# Fitting a minibinder to a phage family protein

How can a helical binder grip a surface that is partly oily and partly charged? This site on a phage family protein from Pseudomonadota mixes isoleucines and a tryptophan with glutamines, charged side chains and loop backbone. Covering the nonpolar parts releases water, but any polar group buried along the way needs a new partner.

Target sequence: MSDAAIEQEIQDKGKTAARVTPADIEANIASEHYFTAEDGVGRANRGHTSVGGKNPYALSLLTFCVLVLKNGFTVTGESACASPENFDAEIGRKIARQNAVQKIWPLMGYELRSKLAEQ

Starting binder, 90 residues: GDEELYELLEEFFEFQQEALSKMTGAESAEDLEKIMDEFEEEFFKFMEKFAPIAKDSSNPKIGDEIAEFFWSNYTKFMAFFYFFIEALDS

This is the structural model for those sequences.
Amino acid sequence: MSDAAIEQEIQDKGKTAARVTPADIEANIASEHYFTAEDGVGRANRGHTSVGGKNPYALSLLTFCVLVLKNGFTVTGESACASPENFDAEIGRKIARQNAVQKIWPLMGYELRSKLAEQ
Amino acid sequence: GDEELYELLEEFFEFQQEALSKMTGAESAEDLEKIMDEFEEEFFKFMEKFAPIAKDSSNPKIGDEIAEFFWSNYTKFMAFFYFFIEALDS
């Protein structure tokens, strides 16, 4: 492989880095955390009797995901199931995570455009 | 079965994220139109694959919830494409 061919390959790889990839997104996620609205309300009501009786069942059907990025920034995603017979905890977590991930794309897209504008 | 349904959900996430990735690299309305056309074509192919697997799941109503999620995302992507294509063409 000639020096000219090596230089062209390097330039081509630089051009192909002109978009954000799914791998870039995942590499930027430091941690992920899950809970339902029922979990959150239960924590918030610690030390207090539930007002008006038991918590609505609907709270257990609302799943949250919090993704913490490597720079400490956080994004959240949610998934709400319409009724108990349709609820699946794994599906809820997967959808909540994807909704959080979708919020990262414009952040890293803007970052890329800013870097390119400096060139 | 249910395992296939979960795998299809992950496949949809990958499909969706590839479209988003292409959009971060788009430089013109023409680029966006090409991405939109490919997204729509691949989305309908995906839905054709999804339907029998959702029907074969242990709880078909879970499949209905996932389908609603897929269509909601399709609608948002198409609205985004049309908005930005129109803005770049004006």

All structures and outcomes here are computed, so every change in binding is a prediction and none is a measurement. Each variant mutates the reference, the best binder so far, and is compared with it. The starting binder is the first reference.

## 1. E10K/E18V/I62L

On binder helix 1, E10 and E18 form salt bridges with target K94 and R19. On helix 3, I62 rests against target N86 and D88. Is E10K/E18V/I62L a favourable change?

Result: No, it is predicted to be strongly unfavourable, and no reliable bound structure emerges. Losing both salt bridges and placing a lysine near target K94 are plausible causes, though the mutations cannot be separated.

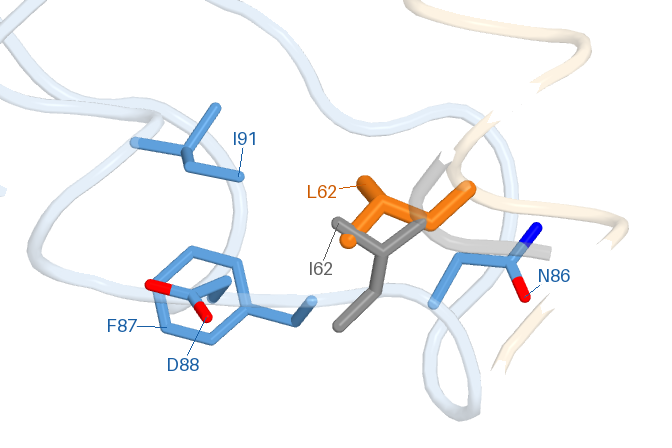
I62L beside target N86, F87, D88 and I91, with the old side chain gray, the new one orange and target residues blue. Throughout, dashed lines are the polar contacts of just the one model drawn; only those that persist from model to model count as bonds in the text.

## 2. L9S/T24L

Helix 1 residue L9 lies against target I91, K94 and I95. Farther along, T24 hydrogen-bonds to the target's V20 backbone and touches V20, W105 and G109. How does L9S/T24L look for binding?

Result: Very poor; predicted binding deteriorates sharply, with no trustworthy placement on the target. Serine offers little nonpolar surface and leucine lacks threonine's hydroxyl, so either could be responsible.

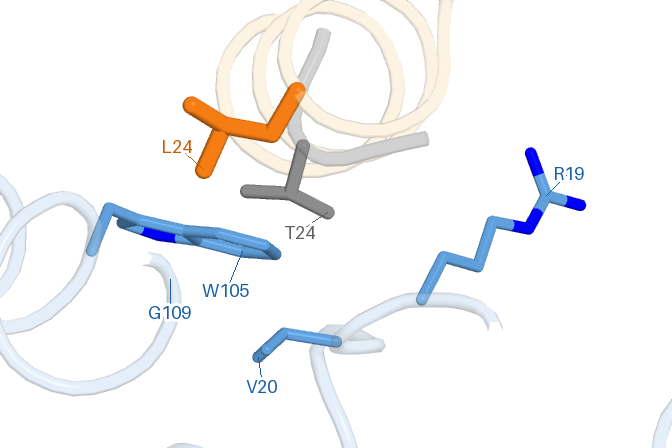
T24L with target R19, V20, W105 and G109.

## 3. Y6F/L20S

In helix 1, Y6 hydrogen-bonds to target D88 and contacts D88, E90 and I91, while L20 leans on target W105. Does Y6F/L20S make a better binder?

Result: No, a much worse one by prediction, and its position is uncertain. Phenylalanine keeps a bulky ring near two acids without a hydroxyl to offer them, and serine may be too short to cover the tryptophan.

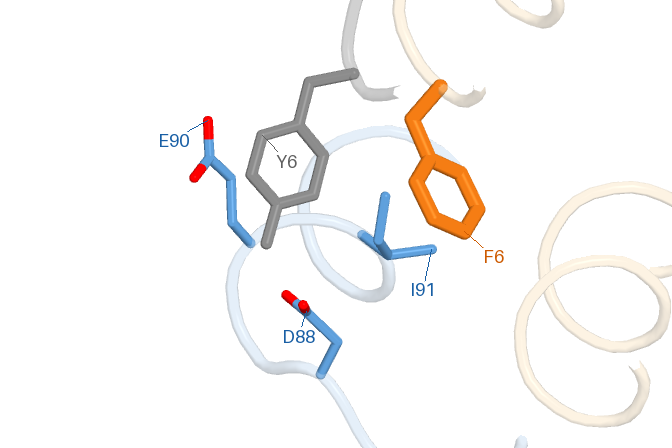
Y6F, laid onto the earlier design's pose, near target D88, E90 and I91.

## 4. Y6D/T24F

Binder Y6 and T24 hydrogen-bond at opposite ends of the site, to target D88 and the V20 backbone. What does Y6D/T24F do to binding?

Result: It is predicted to impair binding severely, leaving no convincing complex. Aspartate may repel target D88 and E90, while phenylalanine's side chain cannot hydrogen-bond to V20.

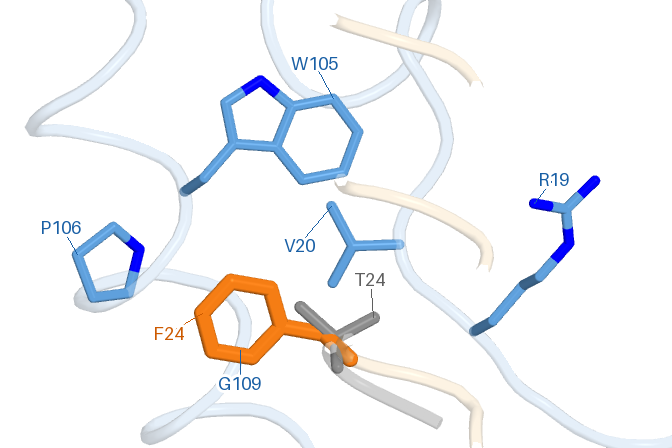
T24F among target R19, V20, W105, P106 and G109.

## 5. L9D/K61T

Binder L9 covers target I91, K94 and I95, and K61 on helix 3 pairs with target E85. Does L9D/K61T strengthen, weaken or preserve binding?

Result: It weakens it, by this estimate. D9 hydrogen-bonds to target Q98, T61 touches target A82, and binder Y6 loses its hold on D88. The new contacts apparently do not repay the lost nonpolar packing and salt bridge.

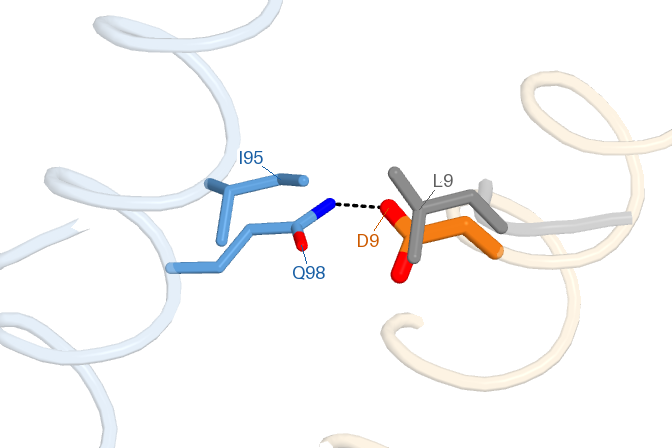
L9D near target I95 and Q98, with the old binder laid onto the new pose.

## 6. F13R/E18K

F13, midway along helix 1, sits against target K94, I95 and Q98, and E18 pairs with target R19. If we make F13R/E18K, do we lose affinity?

Result: Yes, predicted affinity falls steeply, and no dependable binding mode appears. Both mutations bring positive charge toward basic target residues, so repulsion is a likely contributor.

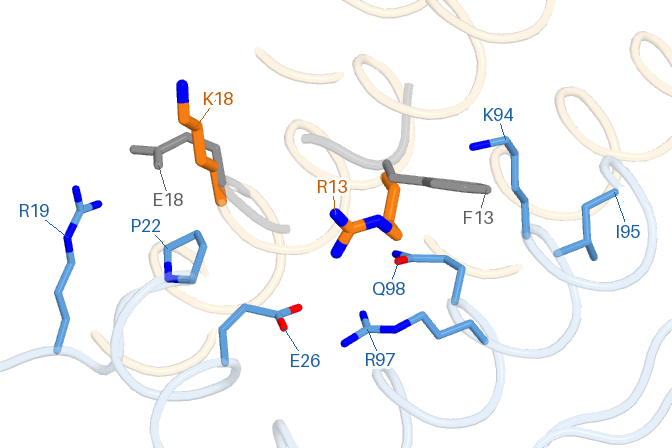
F13R/E18K, laid onto the earlier design's pose, with target R19, P22, E26, K94, I95, R97 and Q98.

## 7. F13Y/T24H

Binder F13 contacts target K94, I95 and Q98, while T24 fits against V20, W105 and G109. Is F13Y/T24H favourable?

Result: No, the prediction is unfavourable. Y13 reaches target E26, Q98 and V101, hydrogen-bonding to E26. H24 keeps only W105 and loses the V20 backbone bond, suggesting that this spot suits threonine better than a ring, although Y13 may share the blame.

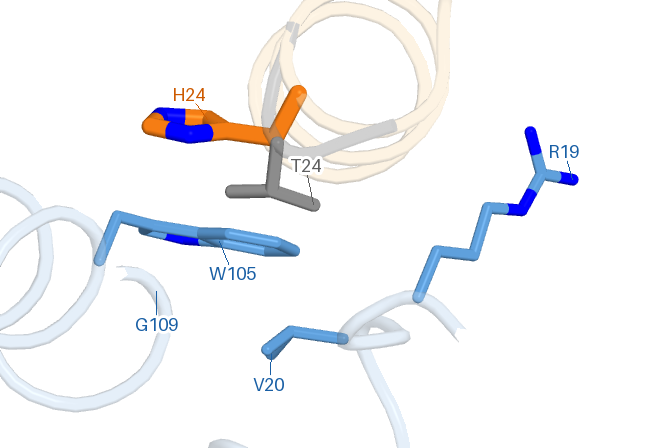
T24H with target R19, V20, W105 and G109.

## 8. Q17M/K22E

On helix 1, Q17 touches target P22, Q98 and W105 and hydrogen-bonds to Q98. K22 only grazes target R19. How does Q17M/K22E look?

Result: Unremarkable, with predicted binding about unchanged, so the reference stays. M17 contacts target P22, V101 and W105, perhaps offsetting the lost hydrogen bond with nonpolar packing. E22 remains at the fringe of R19.

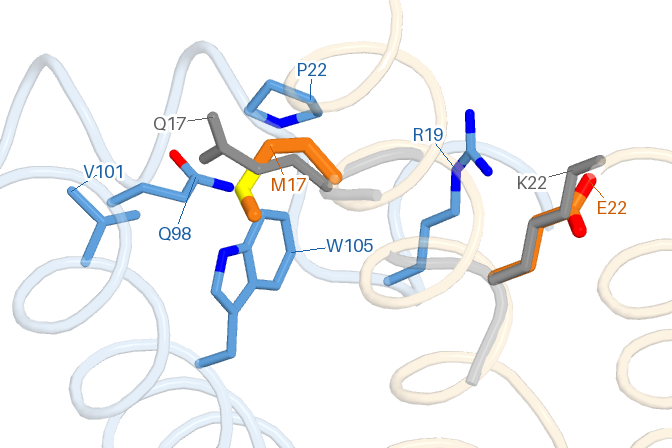
Q17M/K22E with target R19, P22, Q98, V101 and W105.

## 9. D2N/Y6S/E10D

D2, in the binder's opening loop, has no lasting target contact. Y6 engages target D88, E90 and I91, and E10 pairs with K94. Does D2N/Y6S/E10D make a better binder?

Result: Yes, it is predicted to, and it becomes the reference. N2 takes over the hydrogen bond to target D88 and touches I91. S6 hydrogen-bonds to target K94 through side chain and backbone, while D10 keeps the salt bridge and adds packing. Removing a negative charge near D88 and adding partners for K94 probably work together.

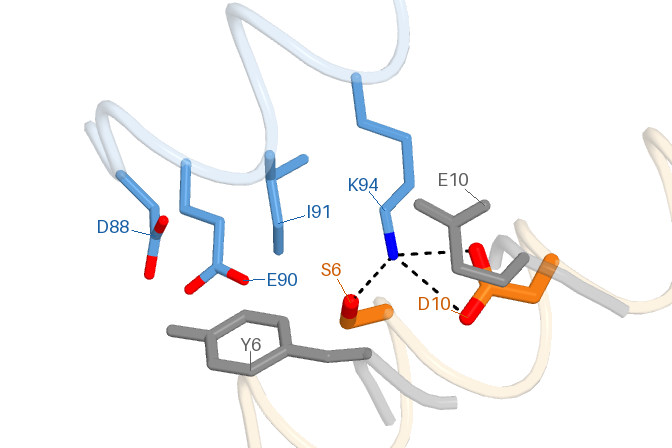
Y6S/E10D with target D88, E90, I91 and K94.

## 10. N59Y/F84A

Binder loop residue N59 now hydrogen-bonds to target S83 and touches N86. F84, on helix 3, brushes target R113. What does N59Y/F84A do?

Result: It impairs predicted binding. Neither new residue keeps a steady target contact, though the backbone of binder I62 gains a bond to N86. Losing asparagine's grip on the target loop may explain this, and removing phenylalanine could also loosen the binder's own packing.

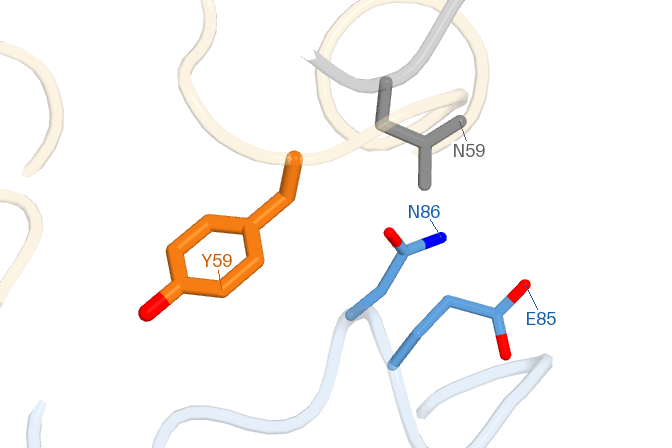
N59Y near target E85 and N86, with the old binder laid onto the new pose.

## 11. I62L/E65Q

On helix 3, I62 now scarcely reaches target N86, while E65 touches target A82 and hydrogen-bonds to its backbone. Does I62L/E65Q strengthen, weaken or preserve binding?

Result: It roughly preserves it, by this estimate, and is not carried forward. L62 stays marginal, while Q65 bonds to the target's A80 backbone and touches C81. One backbone bond seems to substitute for another at similar reach.

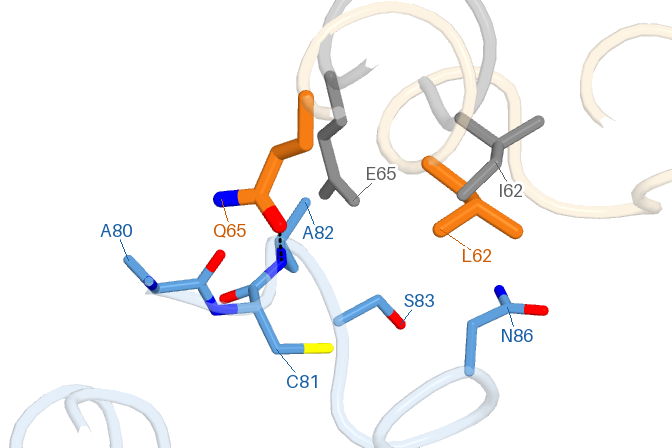
I62L/E65Q beside target A80, C81, A82, S83 and N86.

## 12. N2H/S21E

Binder N2 bonds to target D88 and touches I91. S21, on helix 1, hydrogen-bonds to target R19 and the V20 backbone and contacts W105. If we make N2H/S21E, do we lose affinity?

Result: Yes, computed affinity falls. H2 retains the D88 bond. E21 forms a salt bridge with target R19, but the V20 bond and binder E18's bridge to R19 disappear. The new ion pair therefore seems only to replace an existing one, at the cost of a backbone bond.

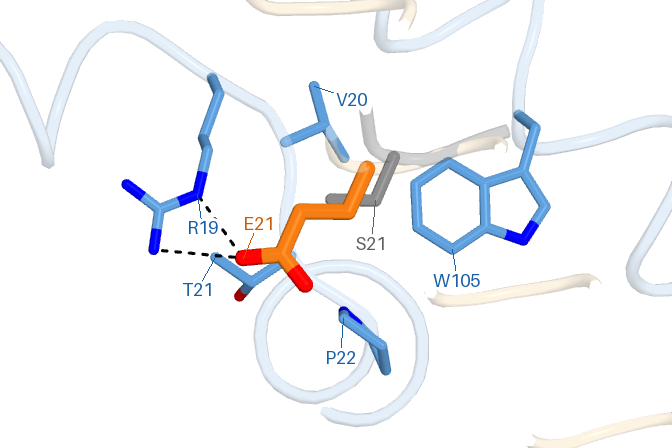
S21E with target R19, V20, T21, P22 and W105.

## 13. L20T/T24F/K76L

Binder L20 and T24 both touch target W105, with T24 also bonded to the V20 backbone. K76, on helix 3, hydrogen-bonds to target N99. Is L20T/T24F/K76L favourable?

Result: No, it is predicted to be highly unfavourable. T20 still touches target W105 and F24 meets W105 and P106, but the V20 and N99 bonds vanish. So do the bonds from binder Q16 to Q102 and from binder A26 to R113. Added nonpolar surface appears a poor exchange for these polar links.

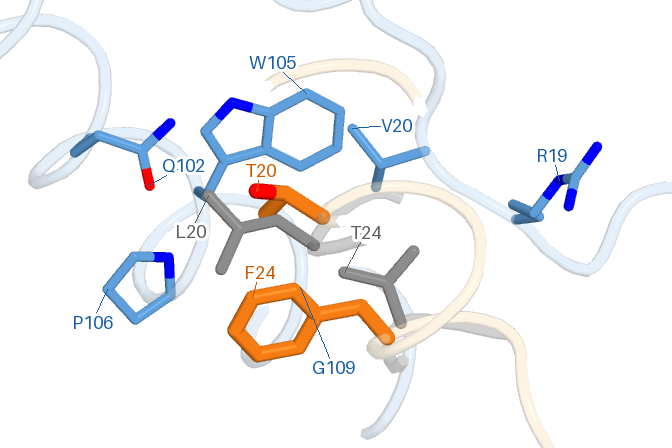
L20T/T24F with target R19, V20, Q102, W105, P106 and G109.

## 14. L20Q/I62L

Binder L20 rests on target W105, and I62 lies at the edge of target N86. How does L20Q/I62L look?

Result: Promising; predicted binding improves, and this is the new reference. Q20 keeps the W105 contact and hydrogen-bonds to target Q102, taking over from binder Q16. L62 settles against N86, and binder Q17 and E65 gain bonds to Q98 and the S83 backbone. Glutamine seems long enough both to cover the ring and to reach a polar partner, though neither mutation is tested alone.

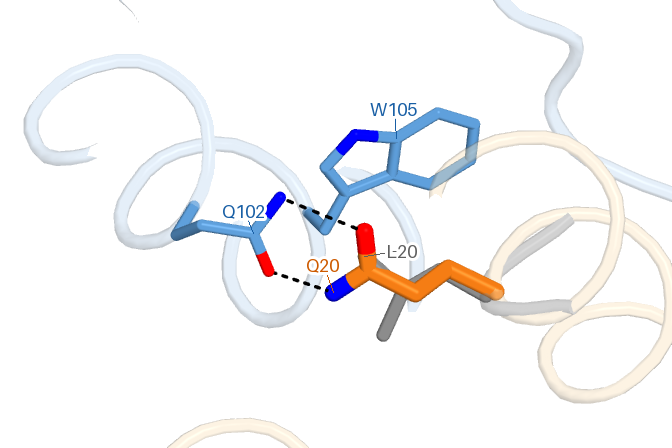
L20Q with target Q102 and W105.

## 15. F13I/Q17N

Binder F13 spans target K94, I95 and Q98. Q17 now hydrogen-bonds to target Q98 and W105 and lies against the latter. Does F13I/Q17N make a better binder?

Result: Yes, by prediction, and the reference now takes both mutations. I13 touches only target Q98, while N17 keeps both hydrogen bonds and adds P22. Binder L9 gains packing on I91 and K94, and Q16 on Q102, although some contacts near the binder's N terminus fade. Smaller side chains may let the middle of helix 1 seat better.

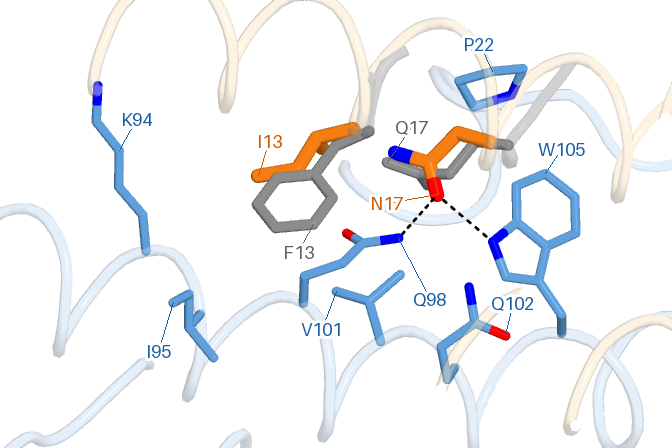
F13I/Q17N with target P22, K94, I95, Q98, V101, Q102 and W105.

## 16. E18A/E65D/I66V

Binder E18 pairs with target R19. On helix 3, E65 touches target C81 and bonds to N86 and the A82 backbone, while I66 contacts I91. What does E18A/E65D/I66V do?

Result: It is expected to impair binding. A18 loses the salt bridge, D65 keeps only the A82 bond, and V66 hardly reaches I91. All three side chains are shorter, and each seems to fall short of a former partner.

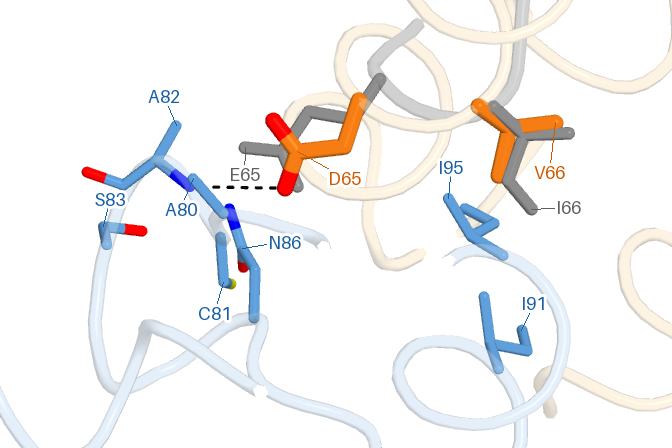
E65D/I66V with target A80, C81, A82, S83, N86, I91 and I95.

## 17. L5K/L88R

L5, on helix 1, just skims target I91, and L88, at the end of helix 3, has no regular target contact. Does L5K/L88R strengthen, weaken or preserve binding?

Result: It weakens it greatly, by this estimate. K5 still skims I91, R88 stays clear of the target, and binder N2 loses its packing on D88. The contacts do not explain so large a drop; the leucines may support the binder's fold.

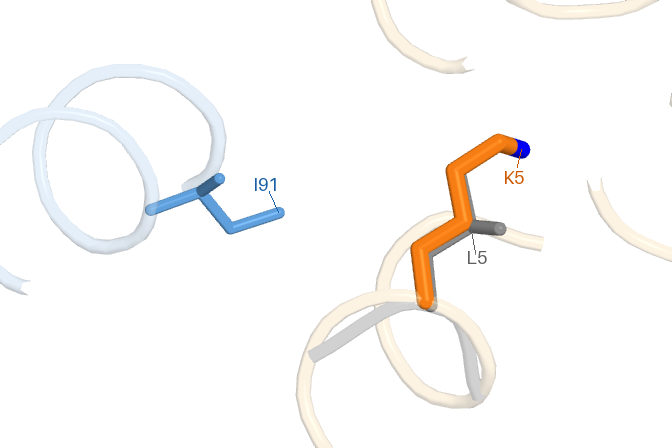
L5K next to target I91.

## 18. N2R/N17V/K22Q

Binder N2 bonds to target D88. N17 touches target P22 and W105 and bonds to Q98 and W105, while K22 grazes R19. If we make N2R/N17V/K22Q, do we lose affinity?

Result: Yes, predicted affinity falls sharply, even though R2 forms salt bridges with target D88 and E90. V17 keeps its packing but neither hydrogen bond, and binder Q16 also loses its bond to Q98. Methionine was tolerated at 17 in an earlier background, so valine may fail by offering neither polarity nor reach, but its share is not isolated.

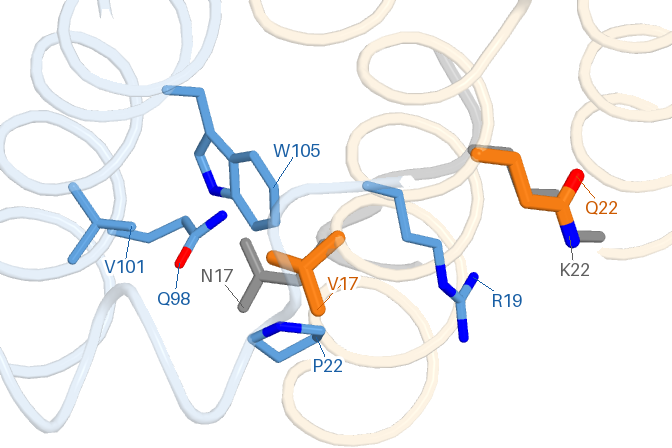
N17V/K22Q with target R19, P22, Q98, V101 and W105.

## What does this target want from a binder?

The best design is variant 15, which carries D2N/Y6S/E10D/F13I/Q17N/L20Q/I62L. It is predicted to bind far better than the starting binder, with a confidently modelled interface.

Final sequence: GNEELSELLDEFIEFQNEAQSKMTGAESAEDLEKIMDEFEEEFFKFMEKFAPIAKDSSNPKLGDEIAEFFWSNYTKFMAFFYFFIEALDS

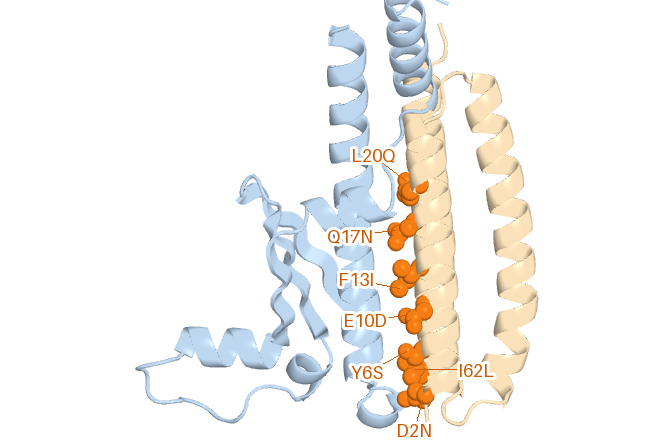
The whole final complex, with the target pale blue, the binder pale orange and side chains that differ from the start as orange spheres.

Because the mutations come in groups, preferences at single positions are inferences. The predictions favour an interface carried mainly by binder helix 1. Nonpolar L9, helped by L62, I66 and F69 from helix 3, covers target I91 and I95, and a compact isoleucine at 13 rests on Q98. Amides at binder 16, 17 and 20 hydrogen-bond to target Q98, Q102 and W105.

At one end, the favoured arrangement has a neutral amide at binder 2 for target D88, with a small hydroxyl residue at 6 and an acid at 10 for K94. At the other, an acid at 18 pairs with target R19, and small S21 and T24 bond to the V20 backbone. Binder N59 and a long polar side chain at 65 hold the target segment from C81 to N86.

The predictions argue against bulky residues at binder 24, polar replacements for L9, positive charges facing target R19 or K94, and new salt bridges bought with existing hydrogen bonds. They also counsel caution in replacing nonpolar residues such as binder L5 and L88, even where these hardly meet the target.